# Side-chain variants of a minibinder against a DinB-like protein

A loop phenylalanine is the hub of the site examined here on the DinB-like domain-containing protein from Flavobacteriia. The starting design, a 67-residue minibinder, gathers side chains from helices 1 and 4 around this residue. All structures and outcomes below are computed predictions, and no binding has been measured.

Target sequence: MTKLQLILDQLGSHIPDFEKTNPVVSQSTIGWQIDNSLLVINNVVDRLKDSDSKNYKWKFNKYRILIRITNTIPRGKVRVPKSVKPIDVATIEELKTKLELARKNIADIPTLPANSYFTHPFFGDLNVKPAIWFLKLHTKHHLKIIEDILNK

Starting binder sequence: GKRPPTPREYARMASFWFGVPIDPDDFARFGRRRGMDRRLAAAPTDEERMEAAMDVFLLYMADLARR

A model of the two together, with the target as the first chain:
């Protein structure tokens, strides 16, 4: 789990910048980027732990194949028209708590049966190996955006 | 509830799972122009509904990149 752990540590190093924004790059804060990444990690691992691995069945999904070939999540330059809905921003304490839970959850993945799975709404059922691929892809996506928020 | 998600709800799902902030109202307007409401209503399975939502999401992200 060293690669995913390293990426998570890089993500966590940006927690002090949680309020920073850059509208040229994204309409969101760095805190939103970190919070979404941590929520997805913790949700996926919880689902893996709760799954019955005997029920896993591989199924073709064209979007999973397309995203795997490009190894990227579409990013787009999002300009929000005047949306008045506030984005809830996690506090530093909440981000740190979610980060520590994510570290523990990632460390638990090797203890799971290989066919433990979660259901991605767009990709279908992913067992442990493709789940790790997805978590790395998703967390790197947020890390790239955070780095652009800070540097552009 | 067993009703299928609305276009706005699909926007929130895509935002969460792909990590992209999406205005649900803008996404729903875009989807309406691309026939999303008709595709969702006609889809016989959850799988076909998710395919319709994913197709619209990919077109939407390409449109945002051009704005």
């Amino acid at each position: 789990m060293t690669k995913l752990q390293l990426i998570l540590d890089q993500l966590g190093s940006h927690i002090p910048d949680f309020e920073k924004t850059n509208p040229v790059v994204s309409q969101s804060t760095i805190g939103w980027q970190i919070d979404n990444s941590l929520l997805v990690i913790n949700n996926v691992v919880d689902r893996l732990k709760d799954s019955d691995s005997k029920n896993y069945k591989w199924k073709f999904n064209k979007y999973r194949i397309l995203i795997r070939i490009t190894n990227t999540i579409p990013r787009g330059k999002v300009r929000v028209p005047k949306s008045v809905k506030p984005i809830d921003v996690a506090t530093i304490e909440e981000l740190k708590t979610k980060l520590e839970l994510a570290r523990k959850n990632i460390a638990d993945i090797p203890t799971l049966p290989a066919n433990s799975y979660f259901t991605h709404p767009f990709f279908g059922d992913l067992n442990v190996k493709p789940a790790i691929w997805f978590l790395k892809l998703h967390t790197k996506h947020h890390l790239k955006i955070i780095e652009d928020i800070l540097n552009k | 509830g067993k009703r299928p998600p609305t276009p706005r709800e699909y926007a929130r799902m895509a935002s969460f799972w792909f990590g992209v902030p999406i205005d649900p109202d803008d996404f729903a307007r875009f989807g309406r122009r691309r026939g999303m409401d008709r595709r969702l209503a006609a889809a016989p399975t959850d799988e076909e509904r998710m395919e319709a939502a994913m197709d619209v999401f990919l077109l939407y992200m390409a449109d945002l990149a051009r704005r």

Mutations always refer to the binder. Each variant is made from, and compared with, the baseline, meaning the best design so far.

## 1. p.Phe18Gly and p.Met50Phe

Binder Phe18, in helix 1, nestles among target Ile73, His120, Phe122 and Phe123, and its backbone hydrogen-bonds to His141. Binder Met50, in helix 4, rests on target Pro121 and Phe122. The variant comes out behind in the prediction and cannot be placed reliably. Glycine probably empties a pocket and loosens the helix, although the mutation at position 50 may contribute.

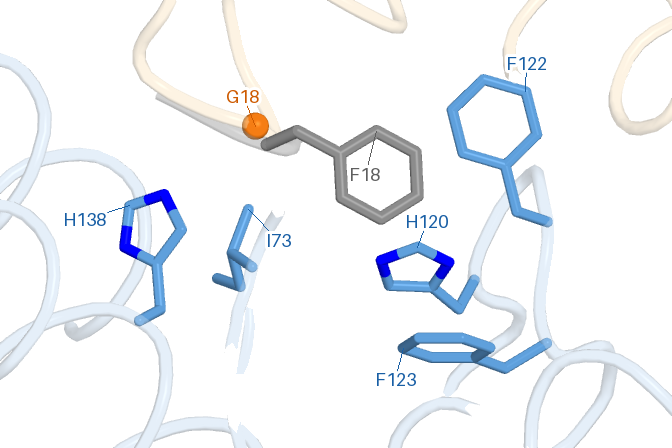
The p.Phe18Gly site, with the old side chain in gray, the new residue in orange and target Ile73, His120, Phe122, Phe123 and His138 in blue. These views use one predicted model apiece and draw its polar contacts as dashes; the text counts only contacts that most of the models share.

## 2. p.Gly19Tyr and p.Glu47Asp

Binder Gly19, in the loop after helix 1, hydrogen-bonds through its backbone to target His141, while Glu47 of helix 4 forms a salt bridge with target Lys59. The modelled interface deteriorates sharply, leaving the binder's position uncertain. Tyrosine may not fit a turn suited to glycine, or the shorter aspartate may reach the lysine poorly.

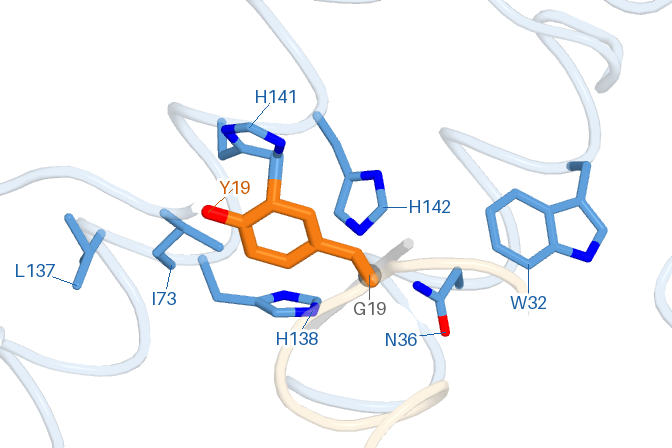
The p.Gly19Tyr site, with target residues including Trp32, Asn36, His138 and His141.

## 3. p.Ala14Arg and p.Met50Ala

Binder Ala14, in helix 1, touches target Phe122, and binder Met50 lies against both that ring and Pro121. Together the mutations are predicted to destabilize the complex greatly. No dependable arrangement emerges. A long, charged arginine may be hard to accommodate in this nonpolar cluster, but its effect is not isolated.

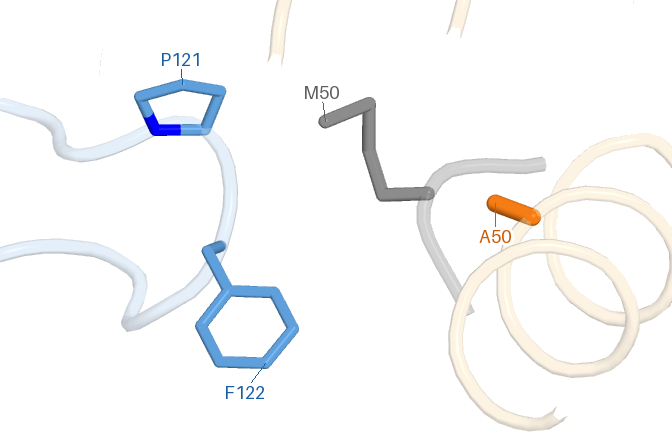
The p.Met50Ala site beside target Pro121 and Phe122.

## 4. p.Phe16Trp and p.Leu58Met

In helix 1, binder Phe16 covers target Leu39 and Val40, with its backbone hydrogen-bonded to Asn36. In helix 4, binder Leu58 leans on target Tyr63. The modelled interface deteriorates, and the docking is too uncertain to interpret. Both replacements remain hydrophobic, which suggests a problem of shape or flexibility.

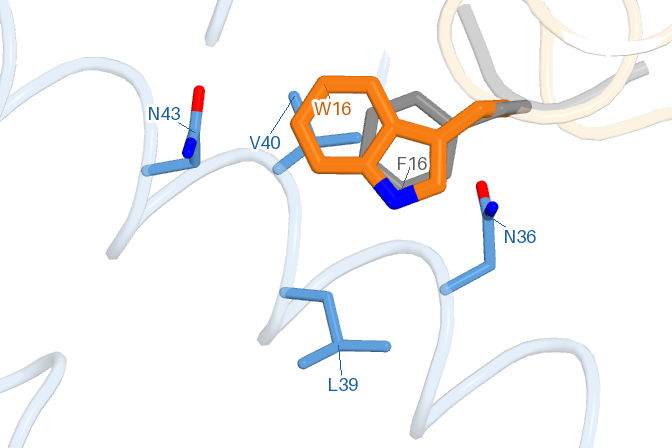
The p.Phe16Trp site with target Asn36, Leu39, Val40 and Asn43.

## 5. p.Ala14Leu and p.Ala65Arg

Binder Ala14 sits against target Phe122, whereas Ala65, near the end of helix 4, only grazes target Gly76 and Lys77. This variant comes out far ahead in the prediction, and both mutations enter the baseline.

Binder Leu14 keeps the contact with target Phe122, and binder Arg65 hydrogen-bonds to the backbone of target Arg75. Leucine plausibly covers the ring more fully, while arginine spans a gap that alanine cannot. The share owed to each is unknown.

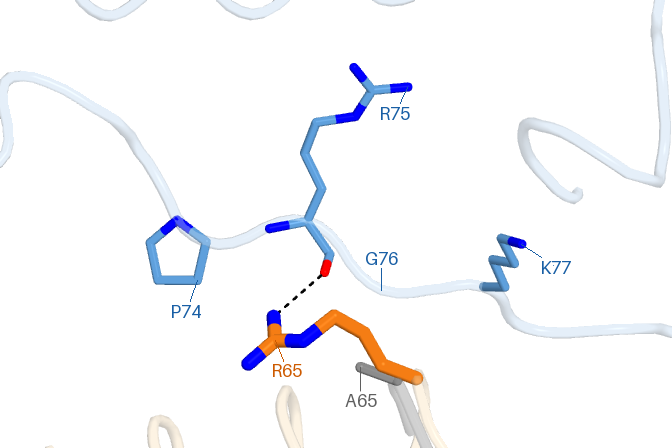
The p.Ala65Arg site with target Pro74, Arg75, Gly76 and Lys77.

## 6. p.Tyr10Trp and p.Glu51Trp

In the new baseline, Tyr10 of helix 1 contacts target Phe122. Glu51 of helix 4 lies against target Tyr63 and hydrogen-bonds to it through the binder backbone. The prediction puts the variant far behind, without a trustworthy placement. Either bulky indole could crowd the target's aromatic rings.

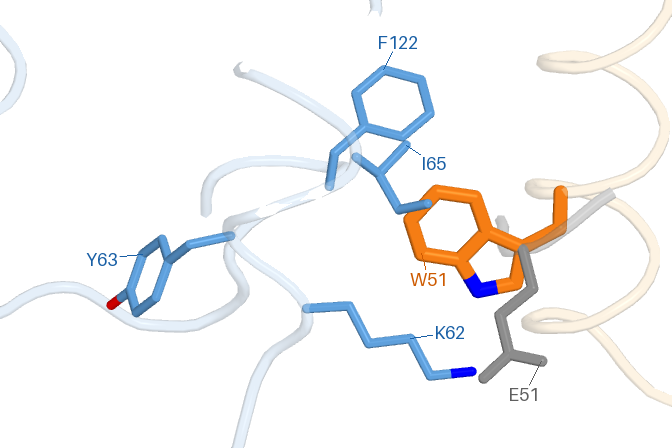
The p.Glu51Trp site with target Lys62, Tyr63, Ile65 and Phe122.

## 7. p.Phe18Ile

Binder Phe18 occupies the pocket lined by target Ile73, His120, Phe122 and Phe123. With isoleucine in its place, the modelled interface deteriorates severely and no clear binding mode remains. Hydrophobicity alone appears insufficient: a shorter, branched side chain probably cannot reproduce the reach and flat face of the ring.

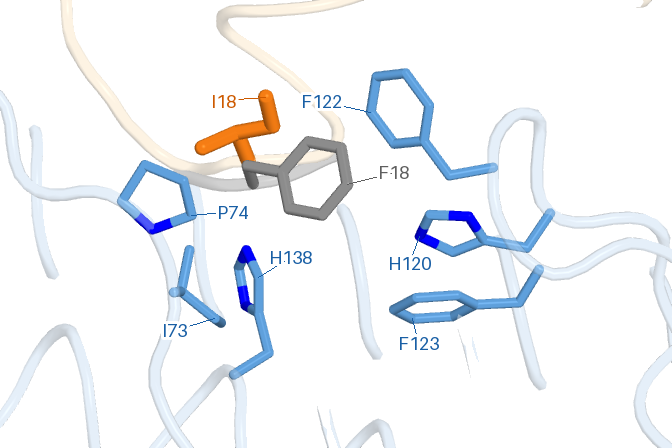
The p.Phe18Ile site, with target residues including Ile73, His120, Phe122 and Phe123.

## 8. p.Phe16Met

The ring of binder Phe16 lies across Leu39 and Val40 on a target helix. Methionine is predicted to destabilize the complex strongly, and its contacts cannot be assigned with confidence. A slender, flexible chain likely covers this patch less well than a rigid ring.

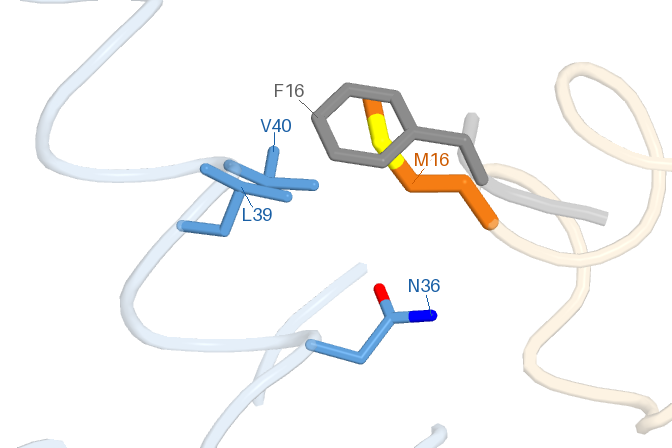
The p.Phe16Met site with target Asn36, Leu39 and Val40.

## 9. p.Trp17Asn

Binder Trp17 projects from helix 1 to meet target Val44, Phe118, His120, Pro121 and Phe134. The variant falls far behind in the prediction, with no settled orientation on the target. Small, polar asparagine presumably leaves this largely nonpolar cavity unfilled and is costly to remove from water.

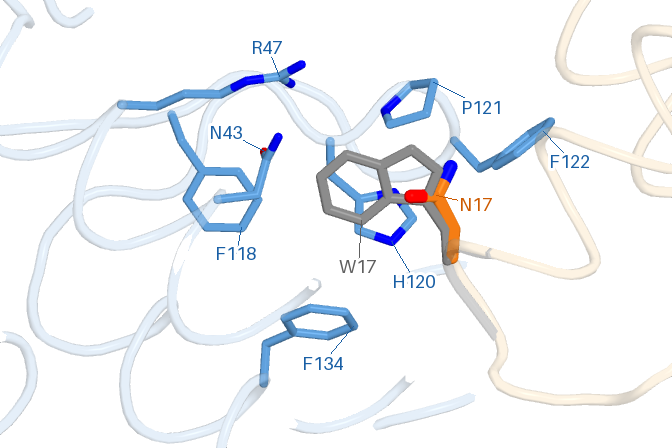
The p.Trp17Asn variant laid onto the earlier design's pose, with target residues including Phe118, His120, Pro121 and Phe134.

## 10. p.Glu47Phe and p.Met54Arg

Binder Glu47 pairs with target Lys59, and Met54, further along helix 4, touches target Tyr63 and Phe122. The modelled interface deteriorates greatly, and the geometry of the complex becomes unreliable. Phenylalanine cannot form the salt bridge, and arginine introduces a charge where methionine offers nonpolar packing. Either could be responsible.

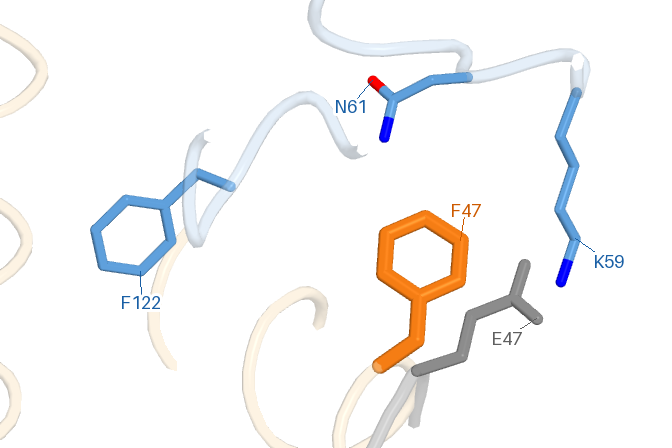
The p.Glu47Phe site, with the variant laid onto the earlier design's pose near target Lys59, Asn61 and Phe122.

## 11. p.Phe18Leu

Binder Phe18 combines packing against target Ile73, His120, Phe122 and Phe123 with a backbone hydrogen bond to His141. Leucine is predicted to destabilize the complex substantially.

Of those target partners, only Phe122 remains. Binder Tyr10 and Met13 also lose touch with that ring, and binder Glu51 loses its bond to target Tyr63. New links from binder Pro21 to target Gln27 and from binder Glu51 to target Lys62 do not compensate. Taken with glycine and isoleucine, leucine suggests that the aromatic ring helps seat all of helix 1.

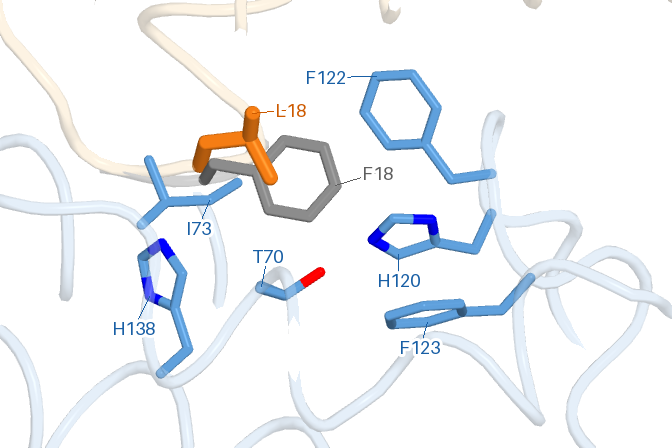
The p.Phe18Leu site, with target residues including Ile73, His120, Phe122 and Phe123.

## 12. p.Pro21Glu

Binder Pro21, in the loop after helix 1, rests against target Gln27 and Trp32. The modelled interface improves, and glutamate is carried forward.

Binder Glu21 retains both contacts, packs against target Ser26, and hydrogen-bonds to the side chains of target Ser26 and Ser28 and the backbone of Gln27 and Ser28. A carboxylate can accept bonds from hydroxyl and amide groups, which probably explains its advantage on this polar loop. Elsewhere, binder Phe57 meets target Pro74 and binder Arg65 settles against target Arg75, although binder Arg67 approaches the like charge of target Arg79.

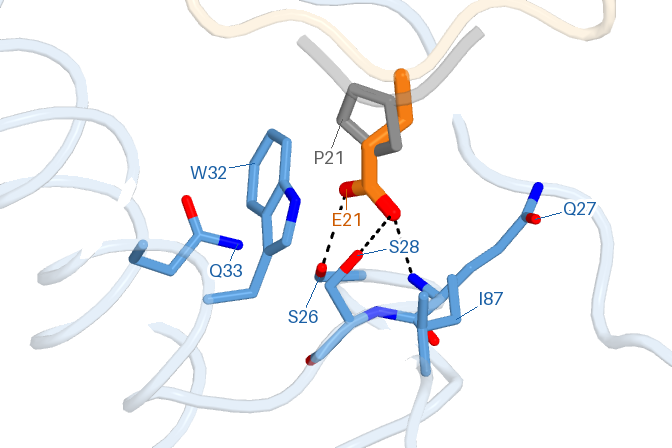
The p.Pro21Glu site, with target residues including Ser26, Gln27, Ser28 and Trp32.

## 13. p.Met50Ala and p.Glu51Asn

Binder Met50 contacts target Phe122, while its neighbor Glu51 engages target Tyr63 through packing and a backbone hydrogen bond. The pair of mutations is predicted to stabilize the complex considerably and joins the baseline.

Binder Ala50 and Asn51 make the same contacts as their predecessors, so the contacts do not explain the gain, and neither mutation can be credited alone. Because p.Met50Ala also appears in variant 3, p.Ala14Arg becomes the likelier liability there, though the backgrounds differ.

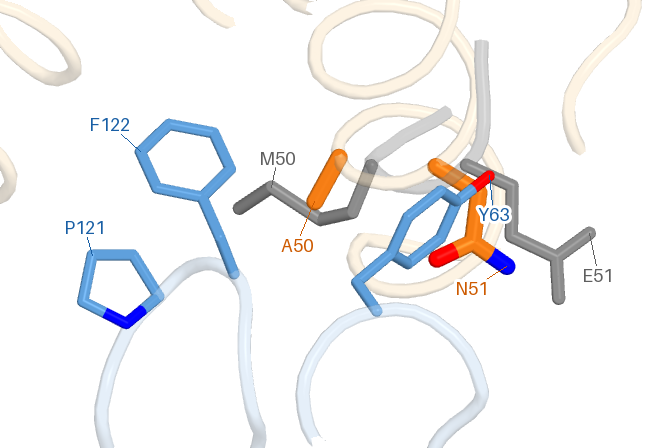
The p.Met50Ala and p.Glu51Asn sites with target Tyr63, Pro121 and Phe122.

## 14. p.Asp55Met

Binder Asp55, in helix 4, both touches and hydrogen-bonds to target Tyr63. The variant comes out about level in the prediction, and the baseline keeps aspartate. Methionine only brushes the tyrosine, and the backbone bond from binder Asn51 also disappears. These hydrogen bonds may add little, perhaps because water can replace them.

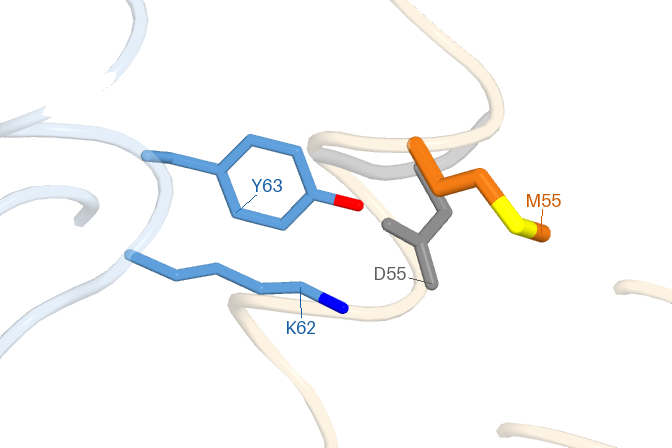
The p.Asp55Met site with target Lys62 and Tyr63.

## 15. p.Leu14Tyr and p.Leu64Asp

Binder Leu14 lies on target Phe122, and Leu64, late in helix 4, on target Gly76 and Arg79. The modelled interface deteriorates markedly.

Binder Tyr14 still meets target Phe122, but binder Asp64 scarcely reaches target Lys77. Helix 4 also loses the contacts of Ala50 with target Phe122 and Phe57 with target Pro74, along with the hydrogen bond from Arg65 to target Arg75. Despite the basic residues nearby, aspartate may be a poor substitute for leucine's packing. Alternatively, the larger tyrosine may displace helix 4.

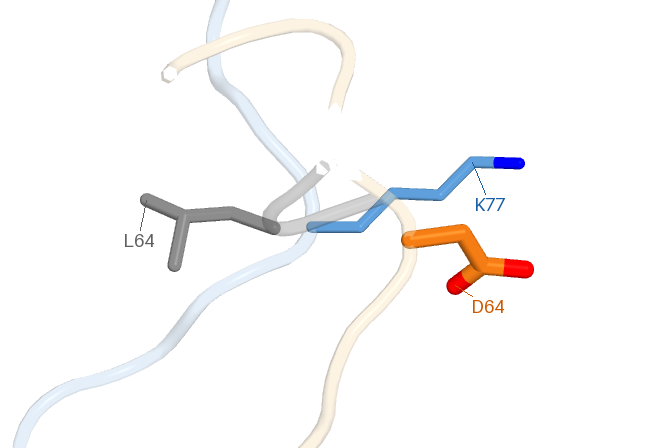
The p.Leu64Asp site near target Lys77, with the old binder laid onto the new pose.

## 16. p.Ser15Ala

Binder Ser15, in helix 1, makes only glancing contact with target Trp32 and Asn36. Predicted stability is essentially unchanged, and the mutation is not retained. Alanine likewise just skims target Asn36. The backbone of binder Arg67 gains a hydrogen bond to target Arg79, while binder Glu21 loses one to the backbone of target Ser28. The hydroxyl at position 15 appears dispensable.

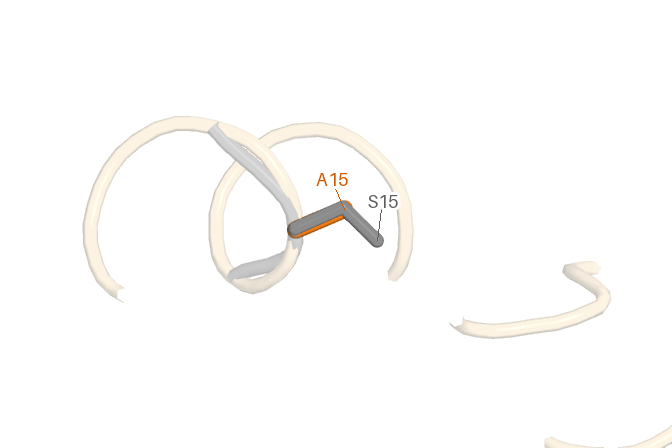
The p.Ser15Ala site, with no target residue close enough to be drawn.

## The resulting design

The best design overall is variant 13, which carries p.Ala14Leu, p.Pro21Glu, p.Met50Ala, p.Glu51Asn and p.Ala65Arg. It comes out far ahead of the start in the prediction, with a confidently modelled interface.

Final binder sequence: GKRPPTPREYARMLSFWFGVEIDPDDFARFGRRRGMDRRLAAAPTDEERANAAMDVFLLYMADLRRR

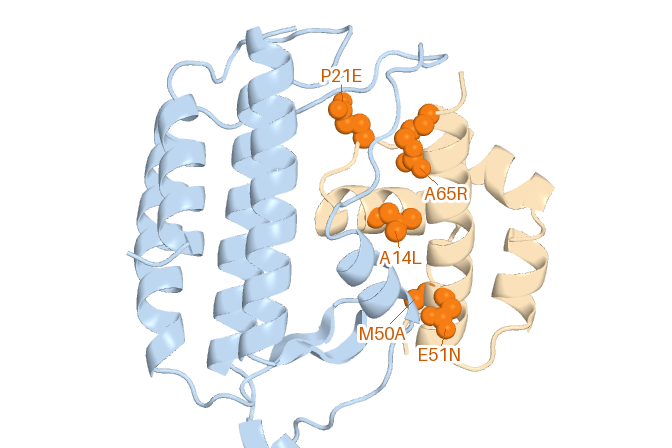
The whole final complex, with the target in pale blue, the binder in pale orange and side chains that differ from the start as orange spheres.

## What the target asks of a binder

The predictions favor an aromatic core on binder helix 1: Phe16 over target Leu39 and Val40, Trp17 against target Phe118 and Phe134, and Phe18 among target Ile73, His120 and Phe123. Around target Phe122, they favor a mostly nonpolar rim of binder Tyr10, Met13, Leu14, Ala50 and Met54, with binder Asn51 beside target Tyr63, although none of these positions is tested alone.

At the edges, the predictions favor a hydrogen-bond acceptor, binder Glu21, facing target Ser26 and Ser28. Binder Leu64 and the long donor Arg65 appear to suit the target loop around Arg75, on the evidence of paired mutations. Binder positions 15 and 55 tolerate the replacements tried.

The changes most clearly disfavored in the predictions are nonaromatic replacements at binder positions 16 to 18, including hydrophobic ones at 16 and 18. Paired mutations also argue, less conclusively, against added bulk at 10, 16, 19 and 51, charge at 14, 54 and 64, and loss of the glutamate at 47.